# Designing a minibinder against a Caldivirga PRC-barrel protein

The target was a PRC-barrel domain-containing protein from Caldivirga.

Target sequence: MKVEFKSEEWGRVIVVNGIEVGRIVDNVISLDIYSPQYPASGERIELGWAGSLVYSRVNMGNHVVEMIGHEHDGLRELISVRVILNGEVNDDELSLIVLNVMRQYMDKELLEMIEQHS

Starting minibinder: MSKEVLEKIYKVAEKILNEKNFKLLKRIVDPTTPANTAKIILQLLKVKAPQYKDEIDSIIKEL

Folding the sequences together gives this model.
């Protein structure tokens, strides 16, 4: 997969195989990762009959992966994945981080569609 | 996300959420949060507290 970064005034757009998948602002990568089945683990914001927001974080080397999910009536979905970068990270390293997170957390059918697109 | 929009989100969320949940929301929503993610969270807050619908809808329009 080909990863590109397009500059904007506020940061950078992340493009994988011609598809916009997220953005970088300061030291944070935010990815538009949707997964219809997300194992909920972590702290919860209870929203009554609207369900719960589930906040999770895990380490990835020196970096932190933060995940936001939504759980309602036993259905769990991932709505946001962010990577909090620690230290200087060049574009080659950024590309590897983006691809690793996509492979680990993105819906497999969507990932396959992106892999076939070019 | 602009600091102004973020402060509007925090102001309405503080009215809706207890102290513990509001502190957690401030860790979840920050200047780097994508607009679509912020909209989803605001829609859920609107479902929880529909008396704030107009204020929430106004914030969503700024995203």

All structures and changes in binding described here were predicted by a computational model that scored each interface, and none was measured.

## Helices 2 and 3

The first design carried N36Q, in helix 3 of the binder, and ranked about level with the starting sequence. N36 had made no consistent contact with the target, and glutamine, the same amide on a longer stem, only grazed target Y34. So marginal a contact apparently added little. The starting sequence remained the baseline, the best design so far and the one on which each new change was made.

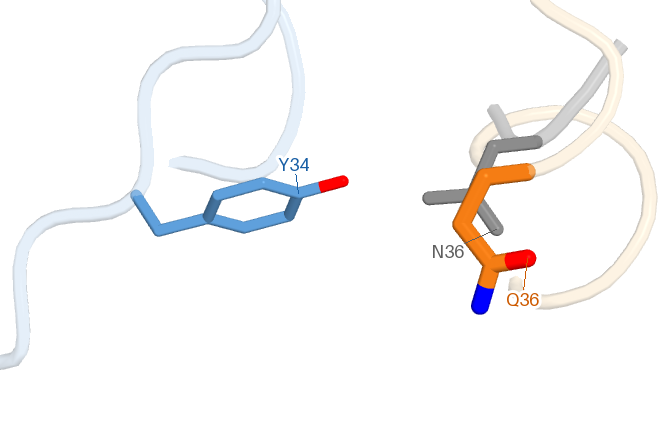
N36Q is shown near target Y34, with the old side chain in gray, the new one in orange and the target in blue. In every panel, a dashed line is a polar contact in that particular model; only those that persist from model to model count as bonds in the text.

L25V, in helix 2, was predicted to impair binding. Binder L25 had packed against I45 on a target strand, but with valine the model could not place the binder confidently, so the new contacts were unknown. Valine is shorter than leucine and less suited to a helix, and either property might have mattered. Leucine was retained.

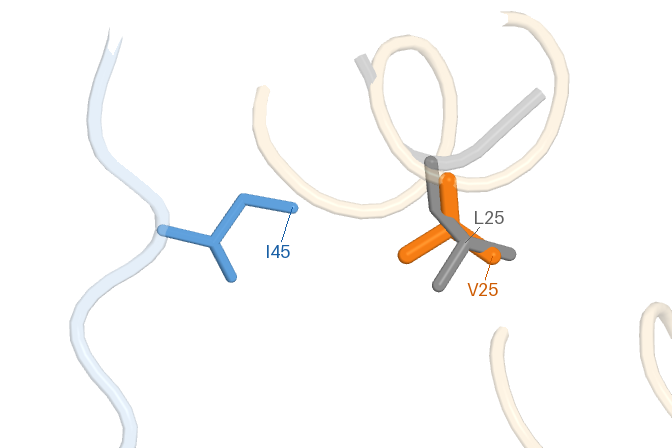
The L25V change is shown with target I45.

Near the end of helix 3, K48W left predicted binding essentially unchanged. The binder's lysine had rested against target L47, and tryptophan covered both L47 and G48 of the target. Meanwhile, binder L17 lost contact with target I45, and binder L44 with target L47. The broader contact of the ring may have been offset by these losses, and the baseline stood.

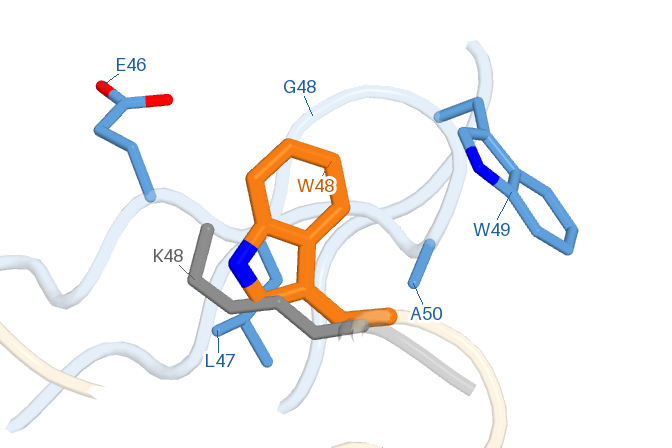
K48W is shown beside target E46, L47, G48, W49 and A50.

## The central loop and its flanking helices

P34M, in the loop joining helices 2 and 3, was predicted to improve binding greatly. Proline had packed against target S30 alone, whereas methionine also reached target R23. Its long, flexible side chain can lie along the hydrocarbon part of an arginine, and removing the proline ring also frees the backbone.

The effects extended beyond that position. Binder T33 gained a hydrogen bond to target R82 and binder L24 packed against target R44, although binder T32 lost contact with target V25. The gain probably reflected both greater reach and a better seating of the loop. This design became the baseline.

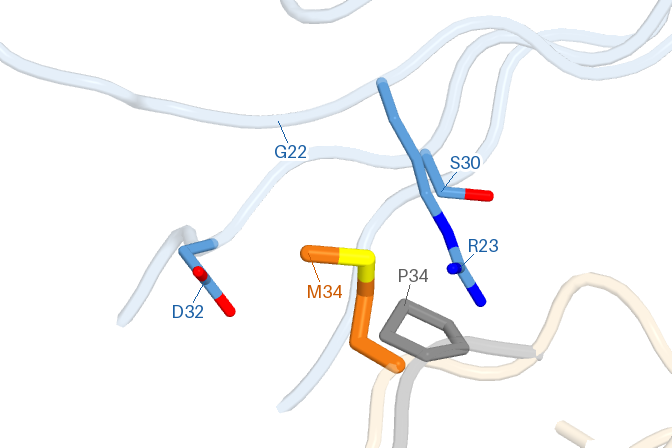
P34M is shown among target G22, R23, S30 and D32.

The next design, L44F in helix 3, ranked far lower. Binder L44 had sat in a largely nonpolar patch formed by target L47, A50, L53 and H70. Phenylalanine kept these partners except for A50. That small difference did not explain so large a penalty, though a bulky, rigid ring may have fitted the patch poorly. The change was discarded.

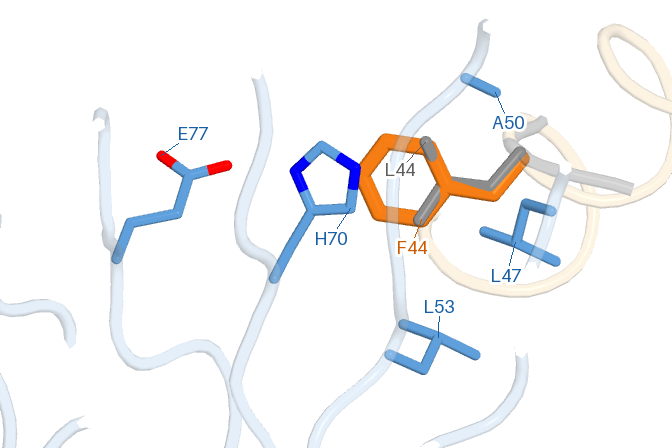
L44F is shown with target L47, A50, L53, H70 and E77.

In helix 2, I28F was computed to be strongly unfavorable. Like isoleucine, phenylalanine packed against target Y55 and I68, but the hydrogen bond from its backbone to target R82 disappeared. Binder T33 also lost its bond to R82, and binder L17 left target I45, while binder T32 regained target V25. The larger ring plausibly displaced the end of the helix and the adjoining loop, showing how a nonpolar substitution can disturb polar contacts nearby. I28 was kept.

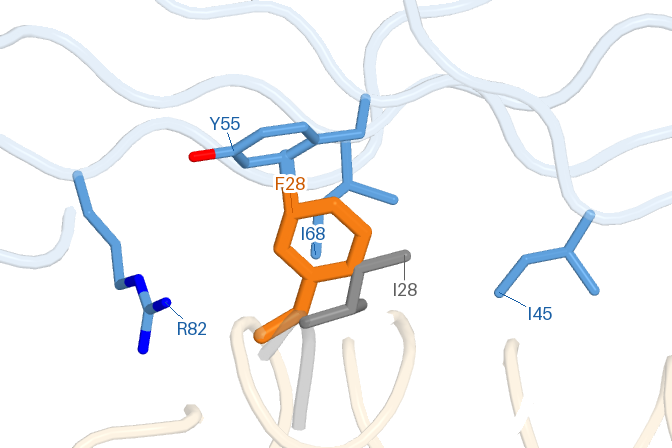
I28F is shown with target I45, Y55, I68 and R82.

## The binder's amino terminus

M1L gave a design that was far inferior by the score. The binder's first methionine had only brushed target R23, and leucine had no persistent contact at all. The loss of so faint a contact did not account for the size of the drop, which remained unexplained. Methionine stayed in the baseline.

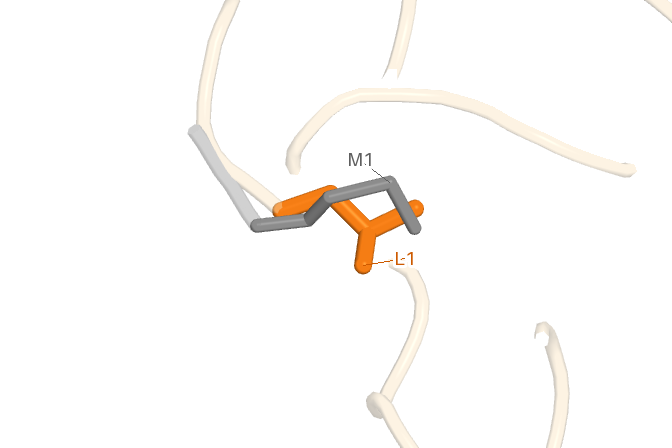
M1L is shown with no target residue close enough to be drawn.

With K3R, in helix 1, the ranking hardly moved. Neither lysine nor arginine engaged the target steadily, and the positive charge was preserved. The contacts of binder L17 with target I45 and binder L24 with target R44 dropped out at no evident cost, suggesting that they were peripheral. The change was not carried forward.

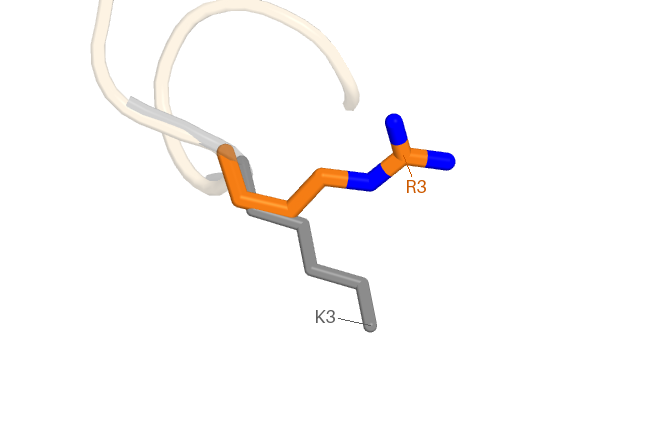
K3R is shown without any target residue near enough to appear.

## Polar contacts around target E43 and R82

R27H, in helix 2, was computed to be unfavorable. Binder R27 had formed a salt bridge with target E43 and packed on target Y55, despite lying near the like charge of target R57. Histidine kept the Y55 packing and the bond from its own backbone to target R82, and it made hydrogen bonds to target Y55 and E66. However, this shorter, mostly neutral side chain gave up the salt bridge. The ion pair seemed to be worth more than the new bonds and the relief from repulsion together, and arginine was retained.

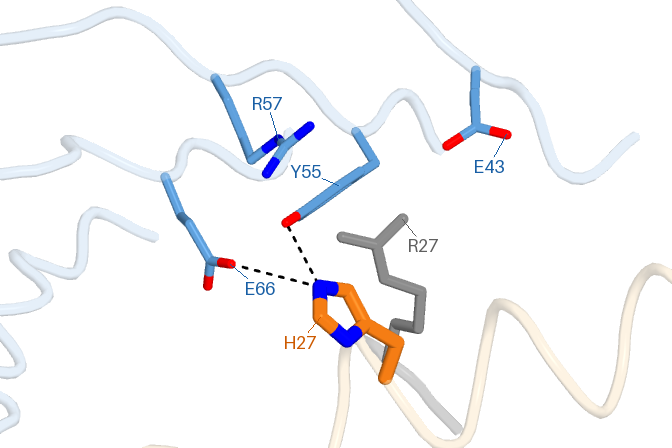
R27H is shown with target E43, Y55, R57 and E66.

In the central loop, T32E was predicted to impair binding severely. Binder T32 had packed on target V28 and hydrogen bonded to target R82, while its backbone bonded to target S30. Glutamate lost all of these, instead packing on target V25 and making a backbone hydrogen bond to target R23. Binder I28 and T33 lost their bonds to R82 as well.

An acid might have seemed a natural partner for the nearby arginines, yet no salt bridge formed. The site apparently suited compact threonine, which offers both a methyl group and a hydroxyl, and the longer charged side chain probably shifted the loop. The baseline kept T32.

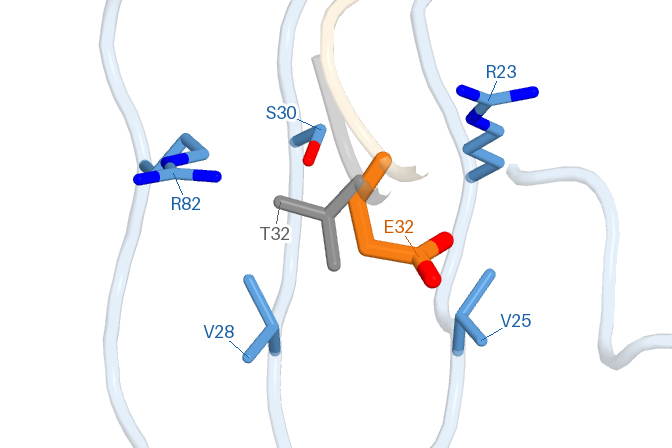
T32E is shown among target R23, V25, V28, S30 and R82.

## Helix 3 and the loops at either end

The design carrying K48M ranked lower than the baseline. Methionine packed on target L47 as the binder's lysine had, so removing the charge brought no new partner. Elsewhere, binder I28 gained target I45, while binder L24 lost target R44 and binder L44 lost target L53. These mixed shifts gave no clear cause, but a more hydrophobic side chain was evidently not enough at this position. The change was dropped.

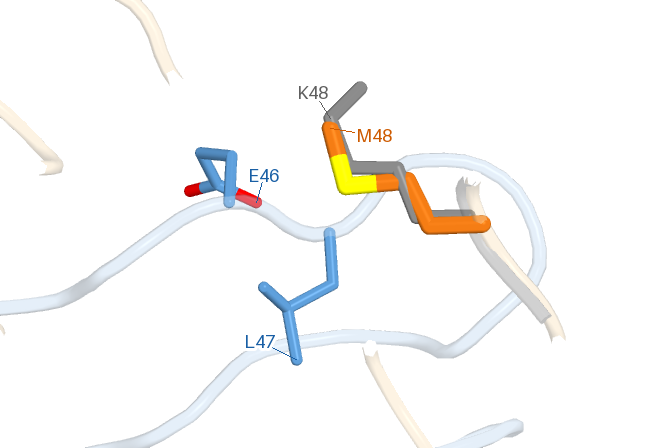
K48M is shown beside target E46 and L47.

L44I made no appreciable difference to predicted binding. Of leucine's partners on the target, L47, A50, L53 and H70, isoleucine kept only H70. Binder V47 gained a hydrogen bond from its backbone to target W49, which may have compensated, and binder L17 lost target I45. Isoleucine thus gave up more contacts than phenylalanine had, yet fared much better, suggesting that size and shape mattered more here than touching every neighbor. With no gain to keep, L44 remained.

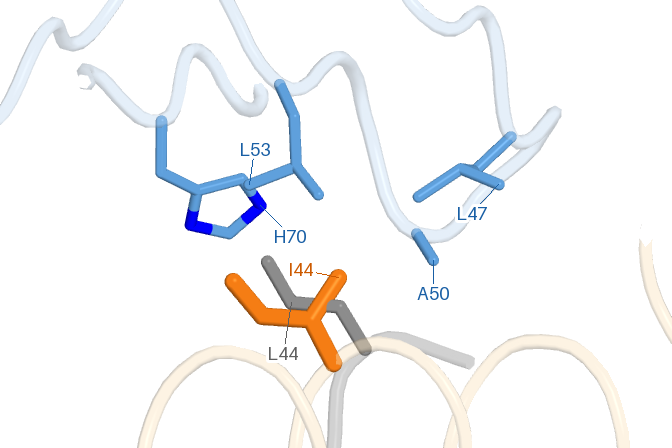
L44I is shown with target L47, A50, L53 and H70.

Back in the central loop, P31A was computed to be favorable. The binder's proline had made only glancing contact with target R23, alanine made no steady contact, and binder L17 lost its packing on target I45. The contacts therefore did not explain the improvement. One possibility was that releasing the proline's backbone constraint helped the neighboring residues settle against the target. P31A joined P34M in the baseline.

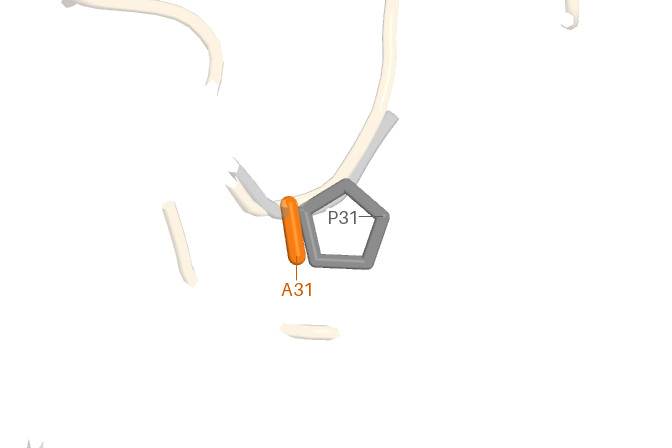
P31A is shown with no target residue within drawing range.

Q51E, in the loop after helix 3, ranked neither clearly higher nor lower. Neither the binder's glutamine nor the similarly sized glutamate had a lasting contact with the target, so the added negative charge presumably had little to act on. The baseline was unchanged.

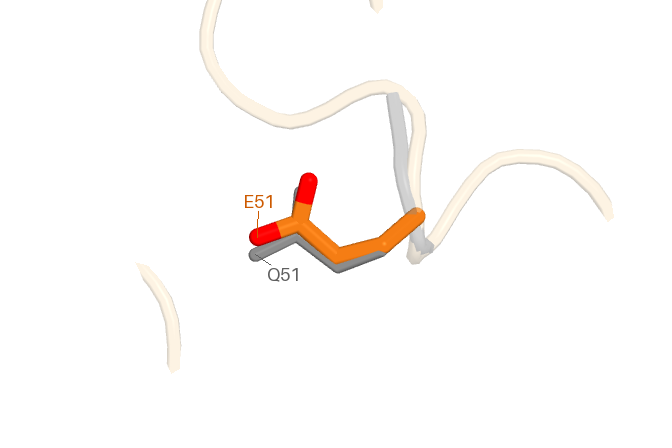
Q51E is shown with no target residue nearby to draw.

For D30E, in the central loop, the model predicted a large loss of binding. Binder D30 had formed a salt bridge with target R82. Glutamate preserved the charge and added only a methylene group, but the resulting complex was too uncertain for its contacts to be read. Because the binder's helix 2 and loop converged on R82, the exact placement of the carboxylate may have been critical. Aspartate was retained.

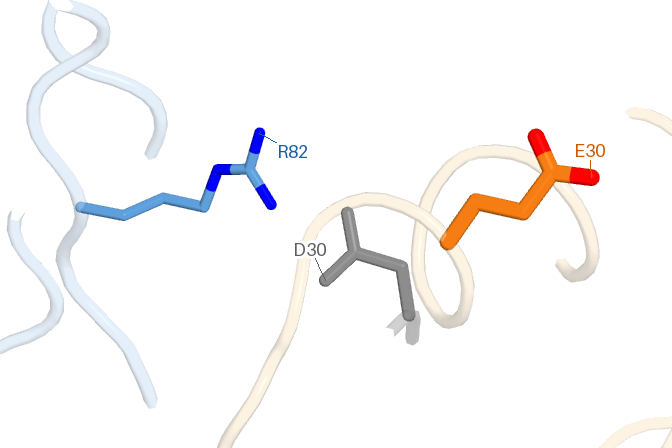
The D30E change is shown with target R82.

K48H, in helix 3, was predicted to improve binding. Histidine preserved the packing that the binder's lysine had made against target L47 and added a hydrogen bond to that residue's backbone. Tryptophan and methionine, tested on earlier baselines, had also packed there but made no such bond. The advantage therefore probably came from a compact ring able to pack and hydrogen bond at once. The change was adopted.

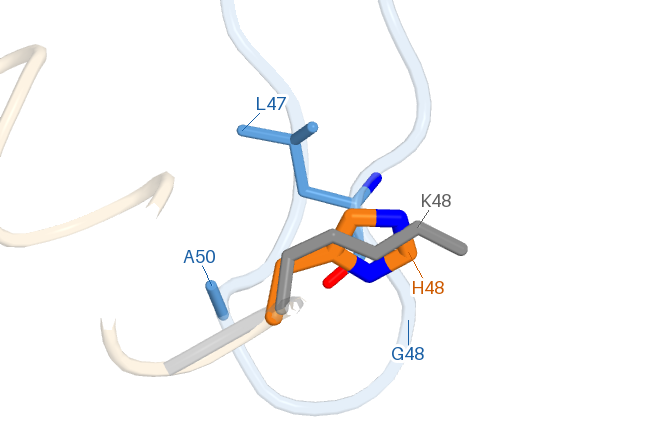
K48H is shown beside target L47, G48 and A50.

## The interface as a whole

The best design combined P31A, P34M and K48H. It ranked far higher than the starting sequence, and its interface was predicted with confidence.

Final minibinder: MSKEVLEKIYKVAEKILNEKNFKLLKRIVDATTMANTAKIILQLLKVHAPQYKDEIDSIIKEL

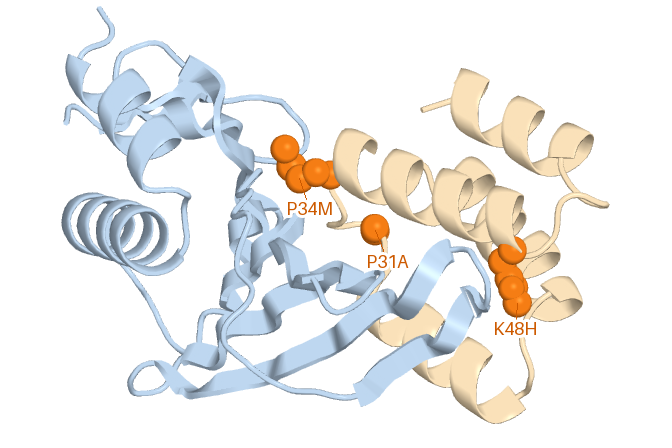
The final complex is shown with the target in pale blue, the binder in pale orange and the changed side chains A31, M34 and H48 as orange spheres.

The predictions favored a binder that covered the target's nonpolar strand surfaces with aliphatic side chains of moderate size. In helix 2, L24 and L25 lay against target I45, and I28 against target Y55 and I68. In helix 3, I40 met target I79, I41 met target L53, and leucine at 44 met target A50, L53 and H70, with isoleucine a tolerated alternative. Several of these positions were never varied, so their roles were inferred from the modelled structure alone.

Among polar contacts, the model favored arginine at binder position 27 to pair with target E43, aspartate at 30 to pair with target R82, and compact threonine at 32 against target V28 and S30. R82 appeared to be the hub, also bonding to binder T33 and the backbone of binder R27 and I28. The central loop ranked higher with alanine at 31 and long, flexible methionine at 34, which finally lay across target G22, R23, S30 and D32. Position 48 did best with histidine, able to bond to the backbone of target L47.

The predictions argued against phenylalanine at binder positions 28 and 44, shorter side chains such as valine at 25 and histidine at 27, glutamate at 30 or 32, methionine at 48 and, for unclear reasons, leucine at 1. Conservative changes at positions 3, 36 and 51, which had little or no contact with the target, offered no predicted benefit.